Mutating a 70-residue minibinder against an Enterobacterales lipoprotein

What is the target? It is a lipoprotein from Enterobacterales, possibly shown as only one domain of the full protein. The binder is a small helical protein of 70 residues. Every structure and every effect on binding described here is computed by a prediction model, a reasonable guess at best and not a laboratory measurement.

Target sequence: MRRVLITFGLTLGLSACSSLSDPPQFSASGYIADSGVVRLWRQDNAQQQPQVLMSVYSPYFGGNTRVTFYEYQNGILREIRRNDLGATPQSVQLRFDEQGQVSFMQRQLASRRESLSADDIAVYQLEAKRILELSRVLRAGDVRLIQGRWQDGMLTTCAGKTLRLNLDDNSQAWLTTRGEKNTQPLGVAWLDSSEGQQLLLVANQDFCRWEPQAGSL

Starting binder sequence: QKKLTFREAFSILEELLFQAGDSDDDDDDDDDDDDDKDIIIELIIIAERYPDDPEILEFALSILRLILAR

Folding the sequences together gives this model.
């Protein structure tokens, strides 16, 4: 006669302790700002400290696309590089020592160089602190930036997944009408979260060819 | 396989913008035309390497327009 011992009920503690995981080292998110939209990418190091943040500000009306890199060493902000793209390009570079003091500053305008005022630098530092905290909050809230292509009534993510966005009727009609006027797919960016899906940006360009990936910042 | 990161590509364009500003500020040197030629060549190389990257292309074209306007 074979007797089978049944073990039960003692695994409750073990199954409960495995639900937590480390946050992703690479994340994409975004938000609507006062006069445009922001797309935001974050790369952490192996110690889960920030290594690089890349923000792309896209204004609604007039003005330049603005690309900003925030670079860290051991979780300490070491460099800010901002570029205004367009007819009058500008470049700002700020470097900081380990104590957070400015060690280098430069603003390159179309025809001249300028230093930054103490107030200008303070604004950049405040913005860097705010964008870093916002990147943490957006990641914790699972607010995910997804980019893709719209063509022939179909939305395809940059990863190749076909899906439908749950857009309001006006957004749907506008996107369909704009897609019919183009022989090329439209670039589309949206936020996906527990609150639903929010259209962020539509453009006559292929966001998927430019999309940051882990290690590409 | 040797694709630059976005930071590296933008760092090259930032340096080219800086060099263009130097070329514009100093006209006592006979080498100004040669400096602009070198900048233009580098801008073309970047534009050809990243033809589908609209921000990189926009930045490169912005610098090129700056040089050609003077």
């Amino acid at each position: 006669m074979r007797r089978v011992l049944i073990t039960f009920g003692l695994t409750l503690g073990l199954s409960a302790c495995s639900s937590l995981s480390d946050p992703p080292q690479f994340s994409a998110s975004g938000y609507i700002a006062d006069s445009g939209v922001v797309r935001l990418w974050r790369q952490d190091n192996a110690q889960q400290q920030p290594q690089v943040l890349m923000s792309v500000y896209s204004p609604y009306f007039g003005g330049n696309t603005r690309v900003t890199f925030y670079e860290y060493q051991n979780g300490i902000l070491r460099e800010i590089r901002r570029n205004d793209l367009g007819a009058t390009p500008q470049s700002v570079q700020l470097r900081f020592d380990e104590q957070g003091q400015v060690s280098f500053m430069q603003r390159q305008l179309a025809s001249r160089r300028e230093s930054l005022s103490a107030d200008d630098i303070a604004v950049y530092q405040l913005e860097a602190k705010r964008i870093l905290e916002l990147s943490r909050v957006l990641r914790a809230g699972d607010v995910r930036l997804i980019q893709g292509r719209w063509q022939d009534g179909m939305l395809t993510t940059c990863a190749g997944k076909t899906l439908r966005l749950n857009l309001d009727d006006n957004s749907q009609a506008w996107l369909t009408t704009r897609g019919e006027k183009n022989t090329q797919p439209l670039g589309v960016a949206w936020l996906d979260s527990s609150e639903g899906q929010q259209l962020l940006l539509v453009a006559n360009q292929d966001f998927c060819r430019w999309e940051p990936q882990a290690g590409s910042l | 396989q040797k694709k630059l990161t976005f930071r590296e590509a933008f760092s090259i364009l930032e340096e080219l913008l800086f060099q263009a500003g130097d070329s514009d500020d100093d006209d006592d040197d006979d080498d100004d035309d040669d400096d602009d030629k070198d900048i233009i060549i580098e801008l073309i190389i970047i534009a050809e390497r990243y033809p589908d990257d609209p921000e990189i292309l926009e930045f490169a074209l912005s610098i090129l327009r700056l040089i050609l306007a003077r």

Where does the binder sit? It lies across a face built mostly of strands. The target's Val52, Met54, Val67 and Phe69 form a greasy patch, with Glu71, Arg81 and Asn83 as polar neighbours. Around this lie the loop residues Leu85, Gly86 and Pro89, the helix residue Trp210, and the chain end at Leu217. The binder meets this face with its first helix (from Phe6 to beyond Asp22), its third helix (from Pro54 onward) and the loop just before that third helix. Each step below is compared with the best design so far, which at first is the starting design.

1. Does the third helix need an aromatic ring at position 59? Step 1 makes the mutation F59L. The binder's Phe59 packs against the target's Asn83 and Leu85. The change is predicted to diminish binding, so the starting design remains the best so far. The model gives no trustworthy pose for Leu59; a likely reason is that leucine is smaller and has no ring to cover those two residues.

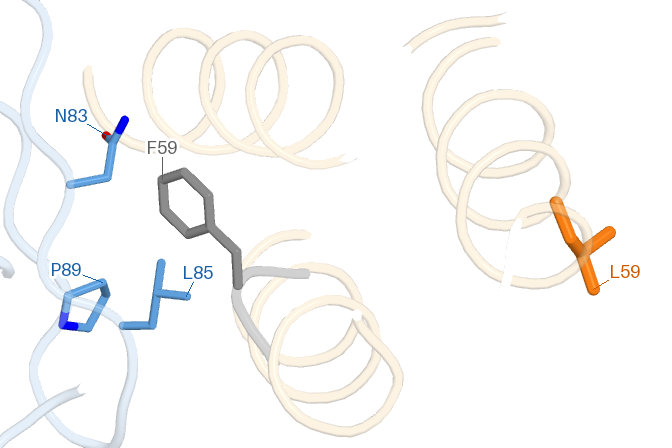
F59L laid onto the earlier design's pose, with the target's Asn83, Leu85 and Pro89; the old side chain is gray, the new one orange and the target's residues blue. These views use one predicted model apiece and draw its polar contacts as dashes; the text follows the consensus of the predictions, so the two can differ.

2. What if that leucine comes with two other changes? Step 2 combines E14P + F59L + S62N. In the first helix, Glu14 forms a salt bridge with the target's Arg81 and a hydrogen bond with Asn83; in the third, Ser62 hydrogen-bonds to the backbone of Gly86 and touches Pro89. Together the three are predicted to diminish binding, and none is kept. No reliable new contacts emerge. Proline tends to disrupt helices, which may contribute, but the trio cannot be split into separate effects.

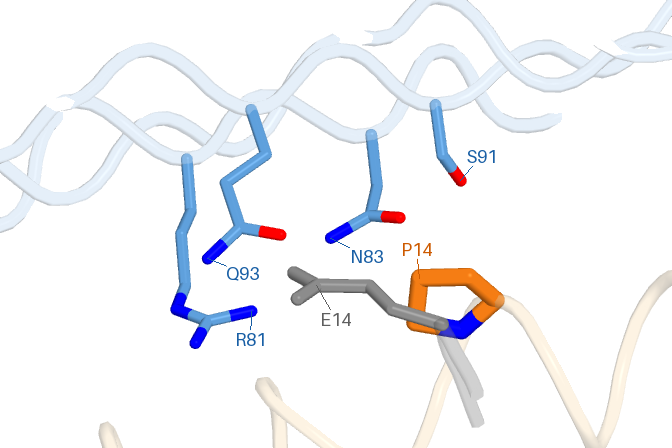
E14P, with the target's Arg81, Asn83, Ser91 and Gln93.

3. Can position 17 use a bigger side chain? Step 3 makes L17W. Leu17, in the first helix, rests on the target's Pro89 and Gln108. The mutation is predicted to boost binding, and Trp17 is carried forward in a new best design. It still covers Pro89 and Gln108 and now also reaches Gln90, Ser91 and Leu109, probably because the large, flat ring has more surface to offer.

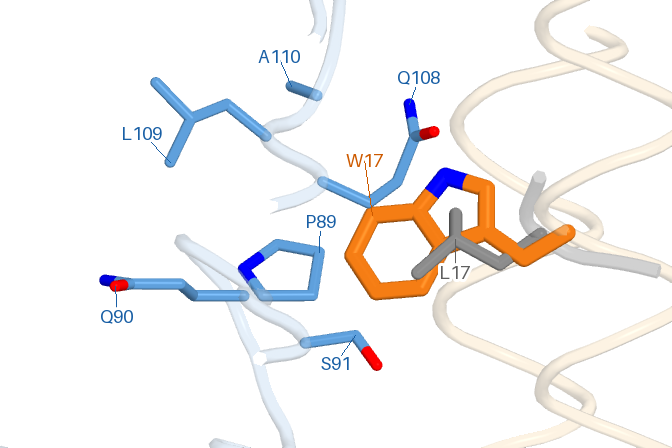
L17W, with the target's Pro89, Gln90, Ser91, Gln108, Leu109 and Ala110.

4. How does the start of the first helix respond to proline? Step 4 makes R7P. Arg7 forms a salt bridge with the target's Glu71, packs against Val52, Phe69 and Leu217, and makes backbone hydrogen bonds to Arg81 and Leu217. Binding is predicted to diminish greatly, so Arg7 stays. The new residue has no dependable pose. Proline has neither the positive charge to pair with Glu71 nor a backbone N–H to give to a hydrogen bond, and either lack could hurt.

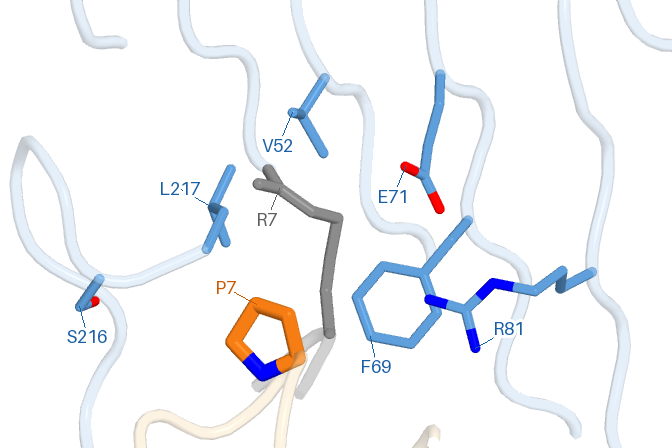
R7P laid onto the earlier design's pose, with the target's Val52, Phe69, Glu71, Arg81, Ser216 and Leu217.

5. Would a smaller polar residue serve at the same place? Step 5 makes R7N, again replacing the arginine that pairs with the target's Glu71. A large drop in binding is predicted here too, and the best design so far is unchanged. Asparagine can form hydrogen bonds but is shorter and uncharged, so the lost salt bridge may matter; with no confident placement for Asn7, that remains tentative.

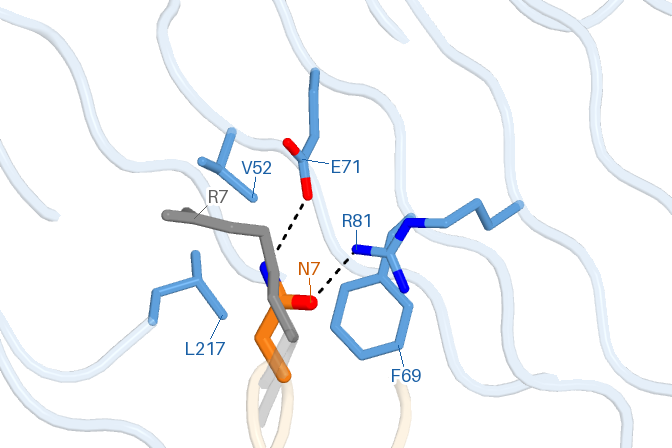
R7N, with the target's Val52, Phe69, Glu71, Arg81 and Leu217.

6. Does the charge at position 22 matter? Step 6 makes D22I, further along the first helix. Asp22 forms a salt bridge with the target's Arg113. The swap is predicted neither to boost nor to diminish binding noticeably, and Asp22 is retained. Ile22 packs against the same arginine, so contact with its side chain may roughly make up for the missing charge pair.

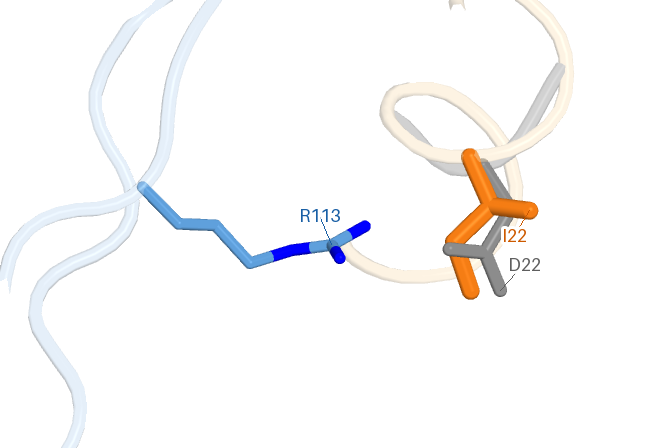
D22I, with the target's Arg113.

7. Could Glu14 give way to a greasy residue? Step 7 makes E14L, alone this time. Glu14 has its salt bridge with the target's Arg81 and its hydrogen bond with Asn83. The model expects the mutation to diminish binding severely, and Glu14 stays. Leu14 finds no convincing pose. Leucine can neither pair with a positive charge nor hydrogen-bond through its side chain, which probably leaves both target residues poorly matched.

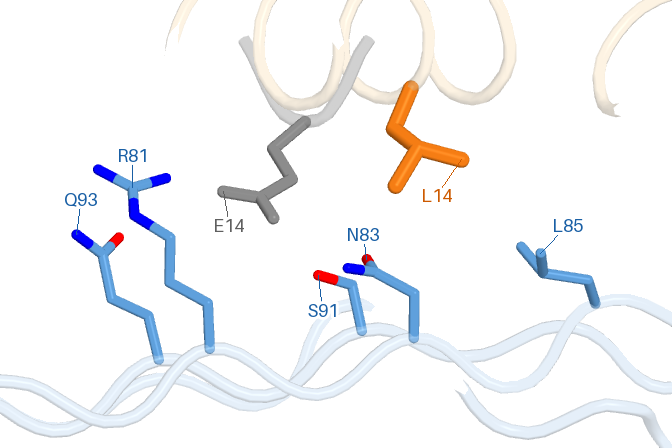
E14L, with the target's Arg81, Asn83, Leu85, Ser91 and Gln93.

8. And could position 7 be greasy instead? Step 8 makes R7L, removing the salt bridge to the target's Glu71 while keeping a fairly long side chain near Val52 and Phe69. It is predicted to diminish binding by a wide margin, so the design keeps Arg7. Where Leu7 would settle is uncertain. An uncharged, nonpolar side chain has nothing to offer Glu71, a plausible part of the cost.

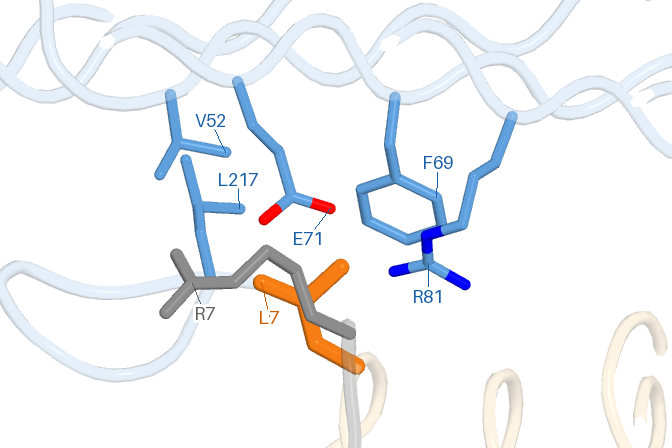
R7L laid onto the earlier design's pose, with the target's Val52, Phe69, Glu71, Arg81 and Leu217.

9. What happens if a charge replaces a ring in the middle of the first helix? Step 9 makes F10R. Phe10 packs on the target's Val67 and Phe69. The predicted effect is to diminish binding heavily, and Phe10 is kept. Arg10 has no pose the model trusts. A charged side chain is a poor match for two greasy residues, which likely explains much of the loss.

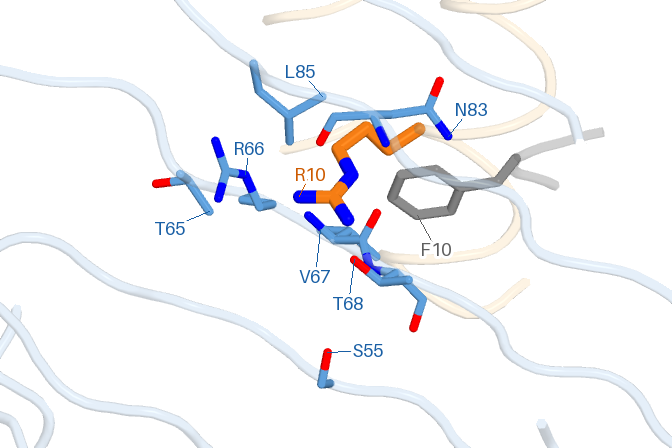
F10R laid onto the earlier design's pose, with the target's Ser55, Thr65, Arg66, Val67, Thr68, Asn83 and Leu85.

10. Can three modest swaps be made at once? Step 10 combines S11N + F18Y + E55D. Ser11 only grazes the target's Arg81. Phe18 packs on Gln106 and Arg113, and its backbone hydrogen-bonds to Arg113. Glu55, in the third helix, forms a salt bridge with Arg39 and touches Val67 and Leu85. As a set they are predicted to diminish binding, and all three are dropped. No new contacts can be relied on, and nothing here shows which swap is to blame.

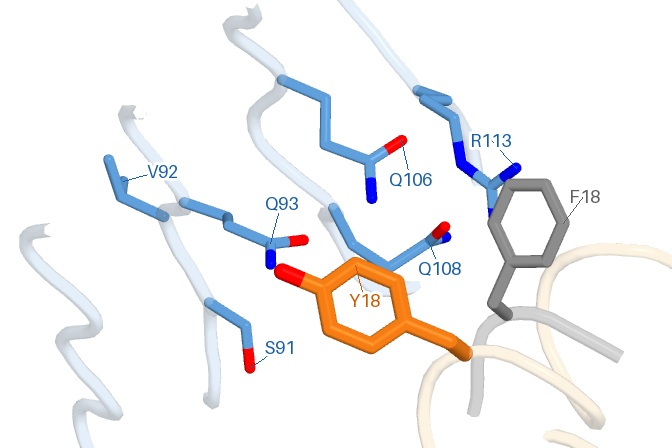
F18Y, with the target's Ser91, Val92, Gln93, Gln106, Gln108 and Arg113.

11. Is the ring of Phe18 needed? Step 11 tests F18Q by itself, taking away the aromatic side chain that lies on the target's Gln106 and Arg113. Binding is predicted to stay about level, and Phe18 remains in the design. Gln18 still packs on Arg113, and the backbone hydrogen bond to that residue survives. Since the backbone makes that bond, it need not depend on the side chain, which may be why the swap is tolerated.

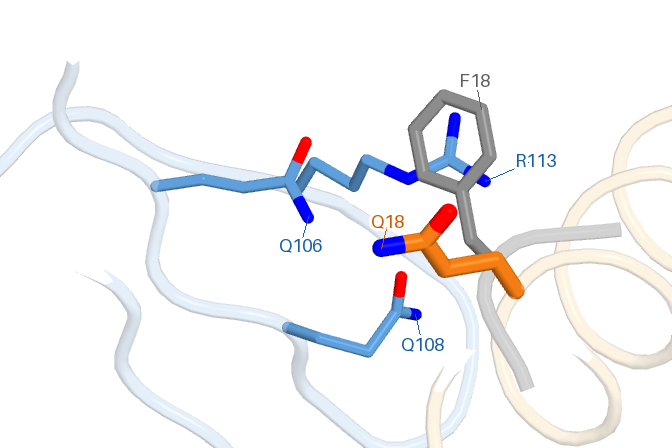
F18Q, with the target's Gln106, Gln108 and Arg113.

12. How do three changes near the target's chain end and last helix fare? Step 12 combines T5L + F6Y + D52I. Thr5 packs on the target's Ser216 and Leu217; Phe6 nestles among Met54, Phe69, Trp210, Pro212 and Leu217; Asp52, in the loop before the third helix, forms a salt bridge with Arg209. The combination is predicted to diminish binding strongly and is discarded. With no firm pose for any new residue, the loss cannot be assigned to one of them.

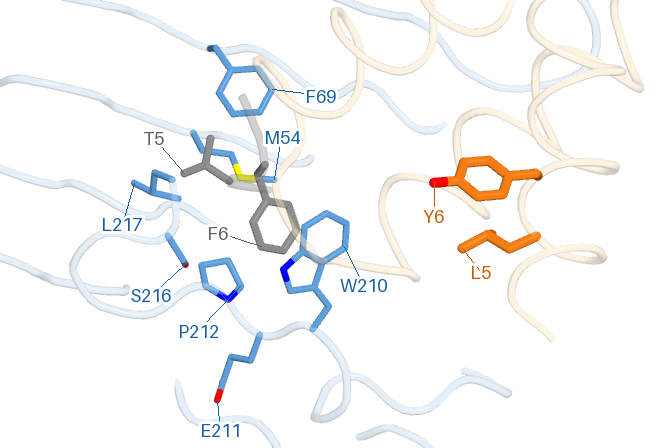
F6Y and T5L laid onto the earlier design's pose, with the target's Met54, Phe69, Trp210, Glu211, Pro212, Ser216 and Leu217.

13. Does a residue at the very edge matter? Step 13 makes R65A in the third helix. Arg65 has only a marginal contact with the target's Gly86. Even so, the model expects binding to diminish greatly, and Arg65 is kept. Ala65 has no well-defined pose, and so slight a contact does not explain so large a loss. The cause is left open.

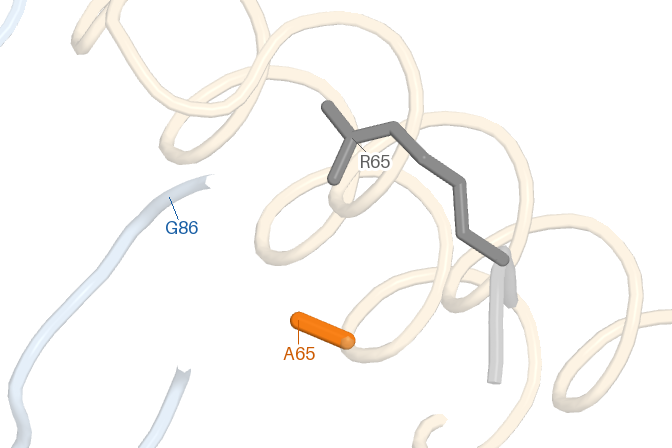
R65A laid onto the earlier design's pose, with the target's Gly86.

14. What does Phe6 contribute on its own? Step 14 makes F6N, replacing the ring that sits among the target's Met54, Phe69, Trp210, Pro212 and Leu217. This mutation is predicted to diminish binding, so Phe6 stays. The model cannot place Asn6 with confidence. A small polar side chain suits such greasy surroundings badly, the probable reason for the loss.

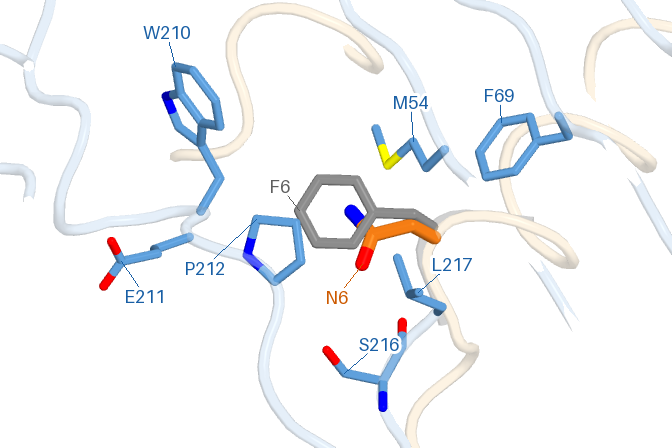
F6N, with the target's Met54, Phe69, Trp210, Glu211, Pro212, Ser216 and Leu217.

15. Should position 55 be charged or aromatic? Step 15 makes E55F, giving up the salt bridge between Glu55 and the target's Arg39. It is predicted to boost binding by a large margin, and Phe55 enters the new best design. The ring packs on Val56, Thr65, Val67, Leu85 and Trp210, and the neighbouring Pro54 now touches Trp210 as well. A large greasy side chain seems to fit this mostly nonpolar pocket better than a charge does.

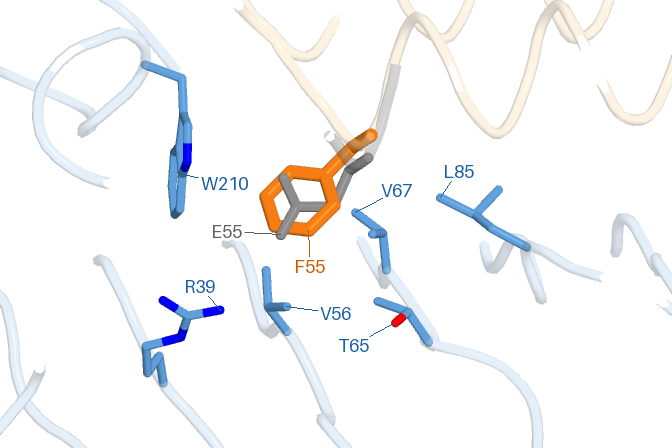
E55F, with the target's Arg39, Val56, Thr65, Val67, Leu85 and Trp210.

16. Does Asn7 behave the same in different company? Step 16 combines R7N + W17F + D53N in the design that now carries Phe55. Arg7 holds its salt bridge with the target's Glu71, Trp17 covers the stretch from Pro89 to Ser91 plus Gln108 and Leu109, and Asp53 packs on Trp210. The trio is predicted to boost binding, and all three are carried forward. Asn7 hydrogen-bonds to Glu71 and Arg81, Phe17 touches all the residues Trp17 did, Asn53 stays on Trp210, and Thr5 gains a hydrogen bond to the backbone of Leu217. Asn7 can evidently keep polar contacts without the charge, but the gain belongs to the group, and R7N alone lost in an earlier background.

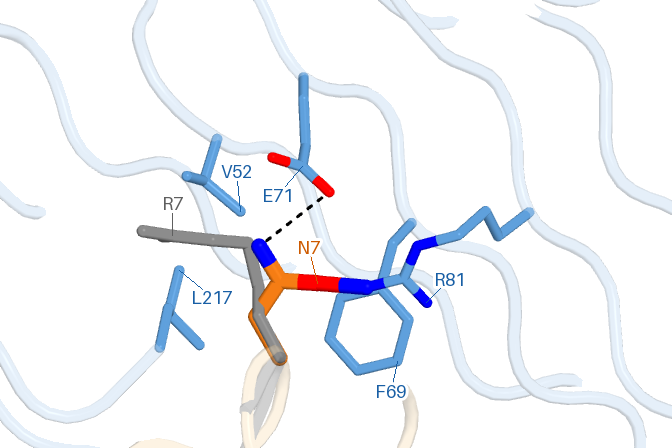
R7N, with the target's Val52, Phe69, Glu71, Arg81 and Leu217.

Which design finishes best? The one from step 16, with R7N + L17F + D53N + E55F relative to the start. It is predicted to bind far better than the starting design, with a confidently modelled interface.

Final binder sequence: QKKLTFNEAFSILEELFFQAGDSDDDDDDDDDDDDDKDIIIELIIIAERYPDNPFILEFALSILRLILAR

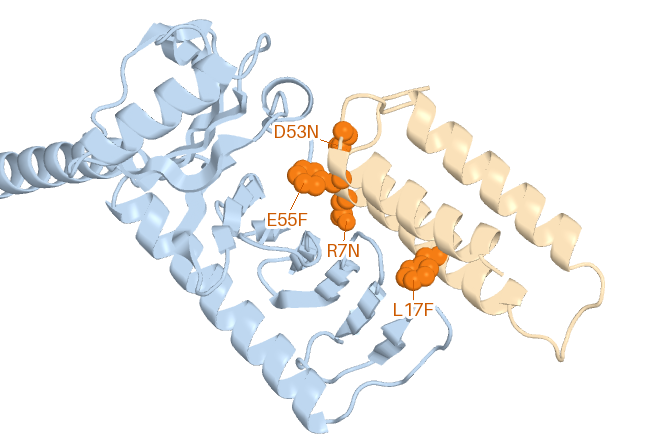
The whole final complex, with the target in pale blue, the binder in pale orange, and the side chains that differ from the start as orange spheres.

What does this target want from a binder? The predictions favor aromatic side chains over its greasy patch. Phe6 and Phe10 serve the area around Met54, Val67 and Phe69, and polar or charged replacements there lose. Phe55 fills the space between Val67, Leu85 and Trp210, the clearest single gain. Phe59 does better than leucine beside Leu85. At position 17, a broad ring over Pro89 and Leu109 beats leucine; whether phenylalanine improves on tryptophan is unsettled, since they were exchanged only within a group.

What suits the polar neighbours? Glu14 is favored opposite Arg81 and Asn83, and leucine there is costly. Position 7, facing Glu71 and Arg81, calls for a polar side chain: proline and leucine lose badly, while asparagine loses alone but is accepted in the final combination. Positions 18 and 22 look more forgiving, as single swaps there change little. Arg65 is best left alone, though its contacts do not say why. What the predictions advise against is putting charge or small polar groups on the greasy patch, or greasy groups opposite Glu71 and Arg81.